# Nanobody design against acylphosphatase

Target, an acylphosphatase from the Terrabacteria group: MEAVHLLVSGTVQGVGYRAACRRAAESAGATGWVRNLDDGRVEAVVAGSREAVEAMVVWCHEGPRAAVVDRVEAAPLDAPPPGLADRFEVR

Starting nanobody, numbered sequentially along the chain: DVQLQESGGGLVQAGGSLRLSCAASGSIDDFNMVGWWRQAPGKEREFVARITNRGRILLADSVKGRFTISIDSAENTLALQMNRLKPEDTAVYYCFAYRGKLYWGQGTQVTVSS

The two are predicted to dock like this:
Amino acid sequence: MEAVHLLVSGTVQGVGYRAACRRAAESAGATGWVRNLDDGRVEAVVAGSREAVEAMVVWCHEGPRAAVVDRVEAAPLDAPPPGLADRFEVR
Amino acid sequence: DVQLQESGGGLVQAGGSLRLSCAASGSIDDFNMVGWWRQAPGKEREFVARITNRGRILLADSVKGRFTISIDSAENTLALQMNRLKPEDTAVYYCFAYRGKLYWGQGTQVTVSS
Repeated sequence: MEAVHLLVSGTVQGVGYRAACRRAAESAGATGWVRNLDDGRVEAVVAGSREAVEAMVVWCHEGPRAAVVDRVEAAPLDAPPPGLADRFEVR
Repeated sequence: DVQLQESGGGLVQAGGSLRLSCAASGSIDDFNMVGWWRQAPGKEREFVARITNRGRILLADSVKGRFTISIDSAENTLALQMNRLKPEDTAVYYCFAYRGKLYWGQGTQVTVSS
């Protein structure tokens, strides 16, 4: 099981990013969460198999159709954070 | 299943240029996005560039102004033009394609000498 912390910059709020992220995570079999930050970025934690985490990191560089992703910062986590739900959450 | 094959890597002096190509077994235009990641010795893979099926380009900050990504639909290839190369660009470069599933190439070595 792997986990990654993600920060996504660009035109990424108000464009359906969080809902699309959840759908992508469900399709990939990943857990975690996604939320909007006050500074306009989107923050996510993604946990799952190596393949699921890789797919989600790549997806974050695309986002939904209306998004314009300028930067993705991905940092591996030593372990999935405690308290993750069984399914991917929008926060 | 989709297969991706990189070519064009090699040894080049700092300040030089290389052009990488990635050939796909299926139509490259059928993917949501295609692009390049790289991995330097002892480091994690890092994003380099991608182009979406709508033509939207994203480059990593470290390569903006030096690298250009493009698709040649007639040749069914993805290209990465790398100019003003630095020793820090030394890595194995991997082509990727994404459409709900993520596909990787086998990698091509780029070595930039000082």

All structures and outcomes here come from computational prediction, not from an assay.

## R50->K

The R50->K mutant was predicted to bind much less strongly than its parent, the starting design. In the parent, R50 in the binder's CDR2 made a hydrogen bond to the backbone of target H61. With lysine there, the complex could not be modelled reliably. Lysine keeps the positive charge but is shorter and lacks arginine's flat guanidinium group, so charge alone was apparently not enough. The change was dropped.

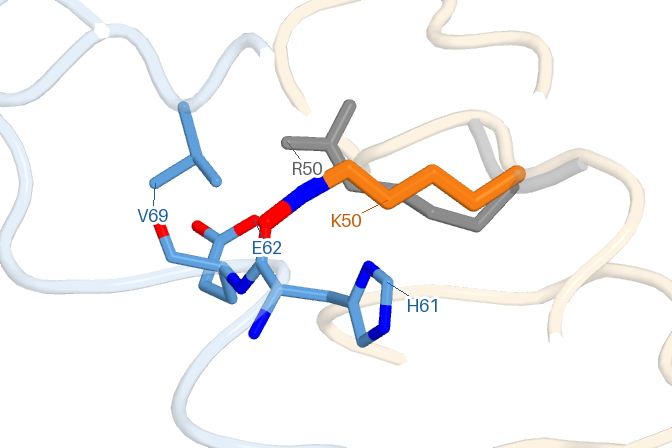
R50->K near target H61, E62 and V69, with the old side chain in gray, the new one in orange and target residues in blue. Each close-up shows one of several predicted models, with close polar atoms joined by dashes; only those that persist from model to model count as bonds in the text.

## L102->F

L102->F sharply worsened predicted binding and was discarded. The binder's L102, in CDR3, had rested against E54, A55 and V58 on a target helix, whereas the mutant had no dependable placement on the target. Both side chains are hydrophobic, which suggests a problem of shape: a larger, rigid ring may not fit where the branched leucine did.

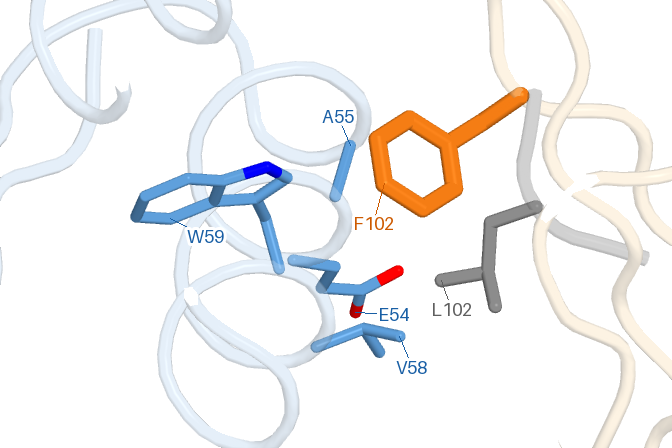
L102->F with target E54, A55, V58 and W59.

## L58->K

Versus the parent, L58->K was probably a far weaker binder, going by the prediction. The binder's L58, in CDR2, had lain against target V69 and D70. A lysine might in principle pair with that aspartate, but no convincing complex emerged. Placing a charge beside the nonpolar V69 may have cost more than any such pairing could repay. The starting design remained the parent.

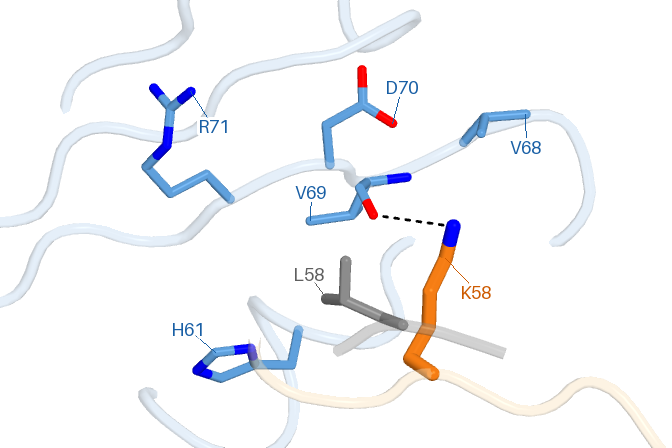
L58->K with target H61, V68, V69, D70 and R71.

## R50->H

What R50->H did to predicted binding was improve it. Where arginine had hydrogen-bonded to the target's H61 backbone, the binder's new H50 sat against target H61 and E62 and formed a hydrogen bond to E62.

Its CDR2 neighbours also engaged. Binder T52 came into contact with E62, and binder R56 gained a salt bridge to E62 and a hydrogen bond to the backbone of target P64, while binder L58 lost touch with target D70. The compact, polar ring probably let CDR2 settle around the glutamate. This mutant became the parent.

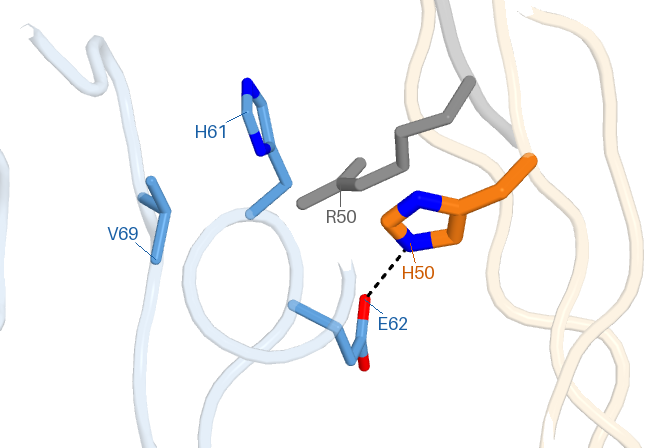
R50->H with target H61, E62 and V69.

## G100->Y

G100->Y cut predicted binding by a wide margin. The binder's G100, in CDR3, had only grazed target S27, A28 and A55, and the tyrosine found no lasting contact of its own.

Elsewhere, binder E44 and L58 gained contacts with target P76 and D70 respectively, and binder D61 formed a salt bridge with target R71. However, binder H50 lost its hold on target E62, and binder R56 lost its bond to the target's P64 backbone. The bulky residue may have crowded the interface or altered a loop shape that depended on glycine. G100 was retained.

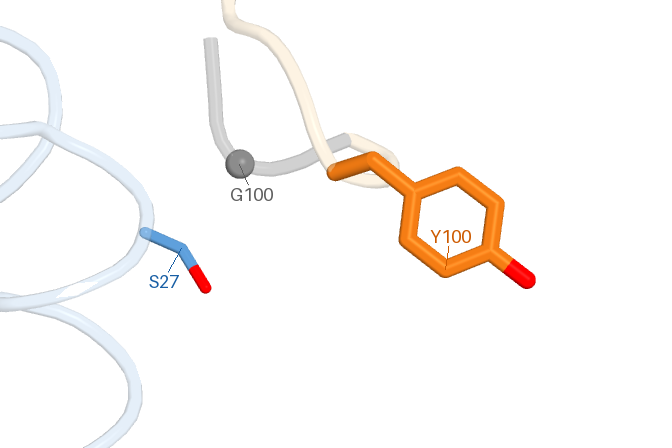
G100->Y with target S27.

## F96->M

In the model, the F96->M mutant bound less strongly than the parent. This CDR3 position touched target V58 with either side chain, so the differences lay elsewhere. Binder M33, R54 and R56 picked up contacts with target H61, the R65 backbone and V68 respectively, but binder H50 and T52 both let go of target E62. A rigid ring may brace the binder against V58 in a way that flexible methionine does not. The change was not kept.

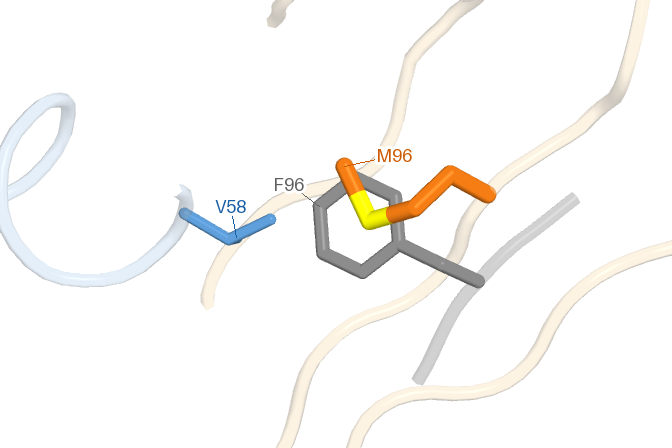
F96->M with target V58.

## R54->Y

R54->Y improved predicted binding. The binder's R54, in CDR2, had lain against R65 in a target loop, bringing positive charges close together. Tyrosine kept the contact with R65 without the like charge, and added a hydrogen bond to target E62. Relief of repulsion and the new bond plausibly outweighed the loss of the hydrogen bond between binder R56 and the target's P64 backbone. The new parent carried R50->H + R54->Y.

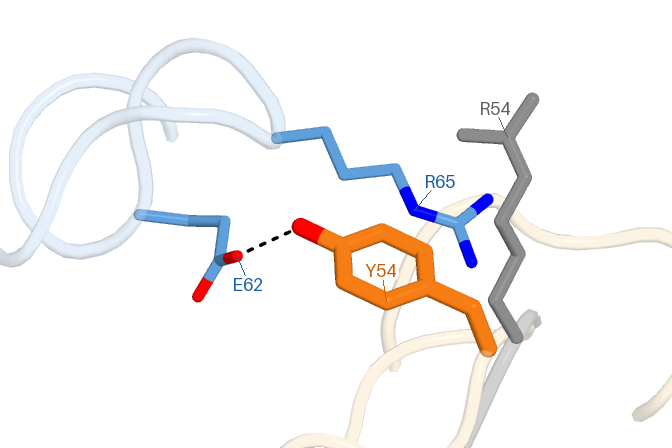
R54->Y with target E62 and R65.

## R56->I

Against this parent, R56->I was predicted to be by far the weaker binder. The binder's R56, in CDR2, had leaned on target E62, formed a salt bridge with it and hydrogen-bonded to the backbone of target R65 and A67. Isoleucine's short, nonpolar side chain can supply neither kind of bond, which probably explains why the mutant gave no trustworthy binding mode. It was set aside.

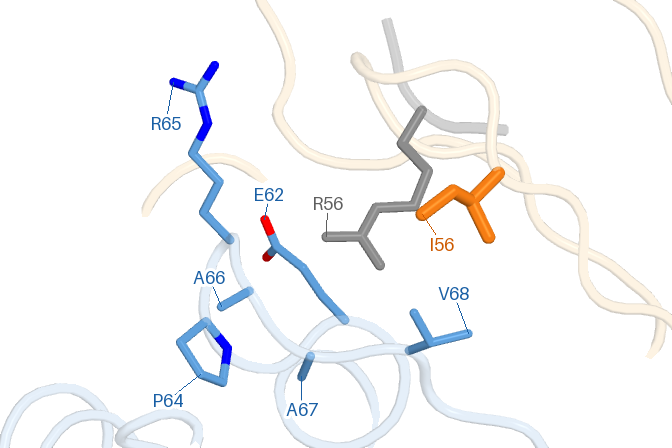
R56->I with target E62, P64, R65, A66, A67 and V68.

## L58->F

L58->F greatly reduced predicted binding, and the parent stayed as it was. By this stage the binder's L58 only brushed target H61 and V69. Phenylalanine made fuller contact with both, but the whole binder shifted on the target.

Binder N32 gained a hydrogen bond to target E62 and binder M33 reached target H61, while binder W37 lost H61 and binder H50 lost E62. The larger ring seems to have gained its local contacts by displacing more useful ones.

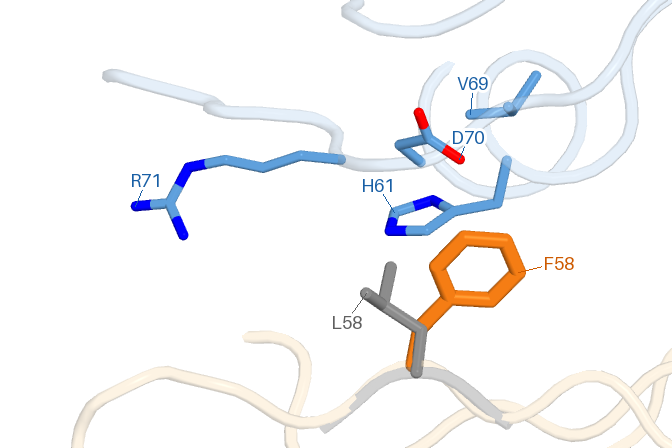
L58->F with target H61, V69, D70 and R71, the old binder laid onto the new pose.

## R56->Q

The main effect of R56->Q was a steep fall in predicted binding, so it was dropped. The parent's salt bridge to target E62 and its bonds to the R65 and A67 backbone gave way to a complex too uncertain to interpret. Glutamine can donate hydrogen bonds, but it is neutral and shorter than arginine. Taken with the isoleucine mutant, this suggested that the site needed arginine's charge, reach or both, and that polarity alone would not do.

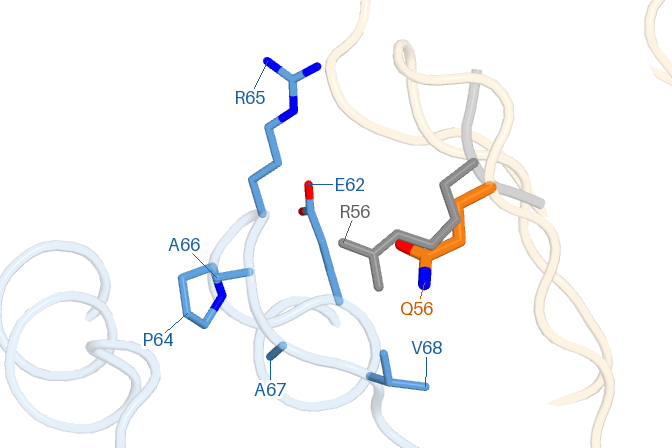
R56->Q with target E62, P64, R65, A66, A67 and V68.

## Y54->M

The Y54->M mutant appeared, in the prediction, to bind more weakly than the parent. The binder's Y54 had hydrogen-bonded to target E62 and rested on target R65, while methionine kept no consistent contact with the target. It has neither a hydroxyl for the glutamate nor a flat face for the arginine, and losing those features was the likely cost. Tyrosine stayed.

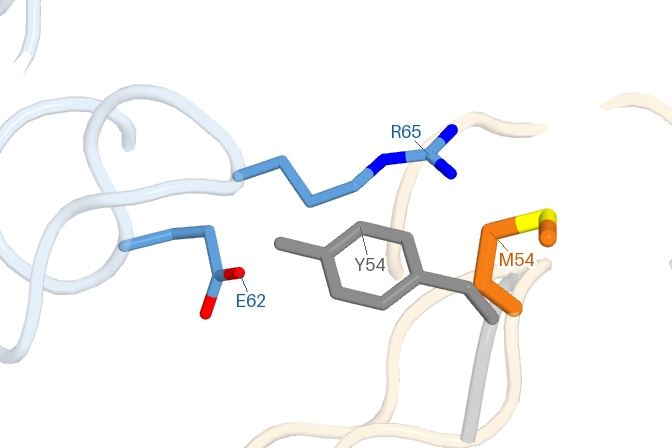
Y54->M with target E62 and R65.

## Y98->F

Y98->F made predicted binding much worse. The binder's Y98, in CDR3, had sat against target W59, and phenylalanine extended that contact to A55 and V58. Binder L58 also regained target D70. In CDR2, however, H50 lost its contact and hydrogen bond with target E62, and R56 lost its salt bridge to the same residue.

Removing the hydroxyl may have let the ring settle differently and drawn CDR2 out of place. No hydrogen bond from Y98 to the target was seen, so the hydroxyl's role remained unclear. The change was discarded.

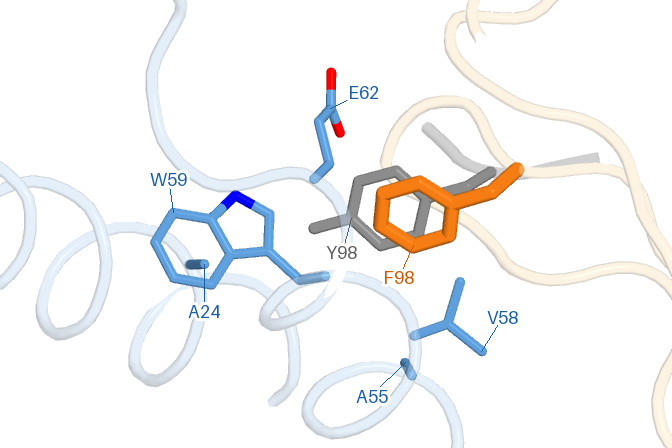
Y98->F with target A24, A55, V58, W59 and E62.

## Y54->N

Compared with the parent, Y54->N was expected to be the weaker binder and was not kept. Asparagine lost tyrosine's hydrogen bond to target E62 and only skimmed target R65. Its amide can donate hydrogen bonds, but probably sat too close to the binder's backbone to reach the glutamate.

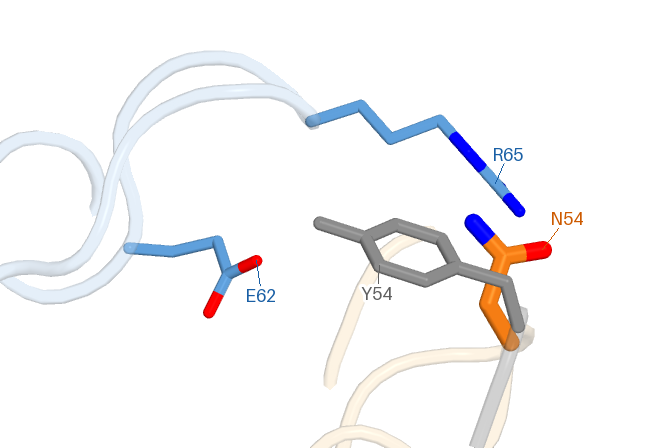
Y54->N with target E62 and R65.

## Y54->Q

Y54->Q lowered predicted binding as well. Although longer than asparagine, glutamine also made only glancing contact with target R65 and did not replace the bond to target E62. Tyrosine's advantage seemed to lie in combining a broad ring with a donor held at its far end. The parent was unchanged.

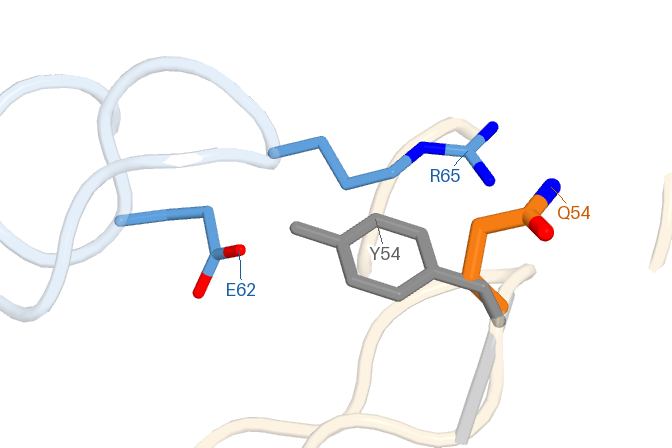
Y54->Q with target E62 and R65.

## N53->D

N53->D strengthened predicted binding. Neither asparagine nor aspartate at this CDR2 position made a persistent contact with the target, so the contacts did not explain the gain. The added negative charge might have influenced the loop's shape or its electrostatics, but that is conjecture. The change was carried forward, making the parent R50->H + N53->D + R54->Y.

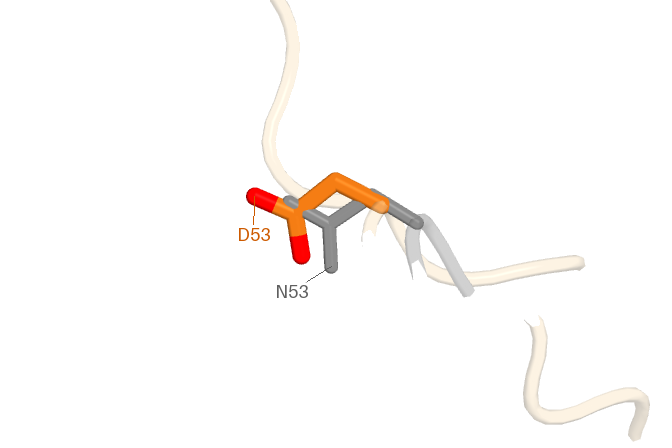
N53->D, with no target residue close enough to be drawn.

## Y54->G

The Y54->G mutant was modelled as binding less strongly than the new parent. With the side chain gone, both the hydrogen bond to target E62 and the contact with target R65 disappeared. Binder Y98 gained a contact with target A55, which apparently did not compensate. As with methionine and the amides, the result pointed to tyrosine contributing more than the mere absence of a positive charge. Y54 was retained.

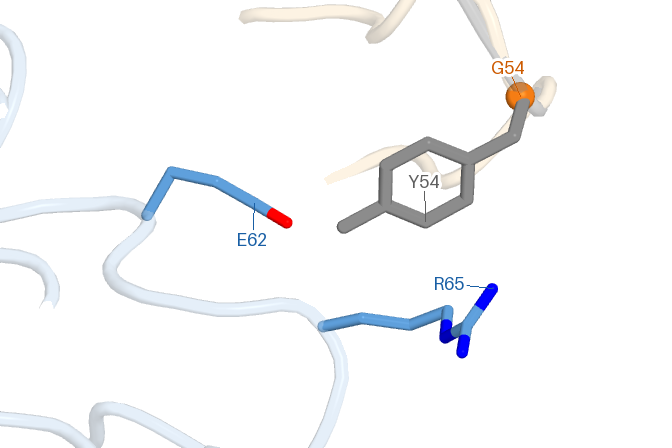
Y54->G with target E62 and R65.

## H50->W

H50->W brought a large drop in predicted binding and was not adopted. The binder's H50 had nestled against target H61 and E62 and hydrogen-bonded to E62, but the tryptophan mutant could not be placed with any certainty. Tryptophan also has a ring NH, yet its fused rings were probably too bulky to present it to the glutamate in the same way.

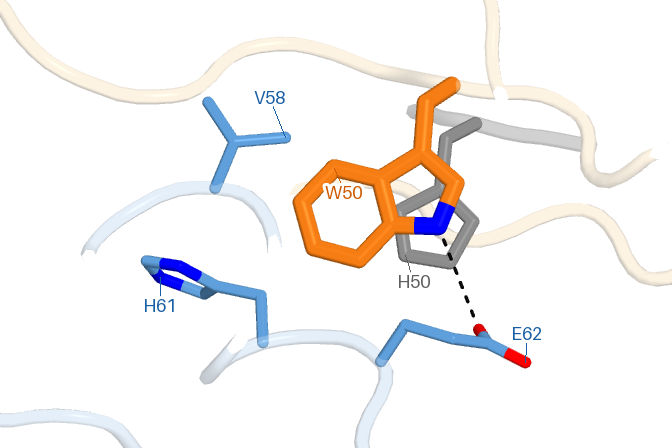
H50->W with target V58, H61 and E62.

## The resulting design

The best design was R50->H + N53->D + R54->Y. It was predicted to bind far better than the starting nanobody, and its interface was modelled with confidence.

Its sequence: DVQLQESGGGLVQAGGSLRLSCAASGSIDDFNMVGWWRQAPGKEREFVAHITDYGRILLADSVKGRFTISIDSAENTLALQMNRLKPEDTAVYYCFAYRGKLYWGQGTQVTVSS

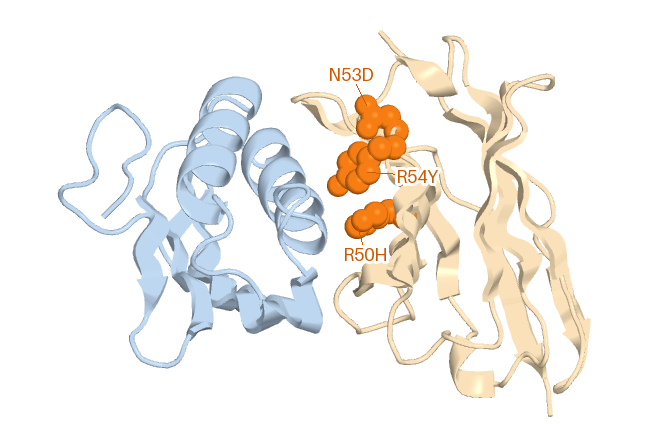
The whole final complex, with the target in pale blue, the binder in pale orange and the side chains that differ from the start as orange spheres.

## What this target wants from a binder

The predictions favored a polar cluster around target E62, built from the binder's CDR2. Position 50 did best with a compact histidine that hydrogen-bonded to E62, with T52 alongside. Position 54 favored tyrosine, which bonded to E62 while lying against target R65. Position 56 favored arginine, which linked E62 to the backbone of target R65 and A67. Aspartate was preferred over asparagine at position 53, for no visible reason.

The rest of the modelled interface was largely hydrophobic and centred on target V58, which was covered by binder M33, W37, F96, L102 and W104. Binder W37 and F47 met target H61, Y98 met W59, and W104 hydrogen-bonded to E54. Where tested, the predictions favored the original side chains here: phenylalanine at 96, tyrosine at 98 and leucine at 102.

The predictions argued against large aromatics at binder positions 50, 58, 100 and 102, lysine at 50 or 58, neutral replacements for R56, and a positive charge facing target R65. Above all, they favored keeping the hold on E62: mutants that gained contacts elsewhere while H50 lost that glutamate were all predicted to bind less well.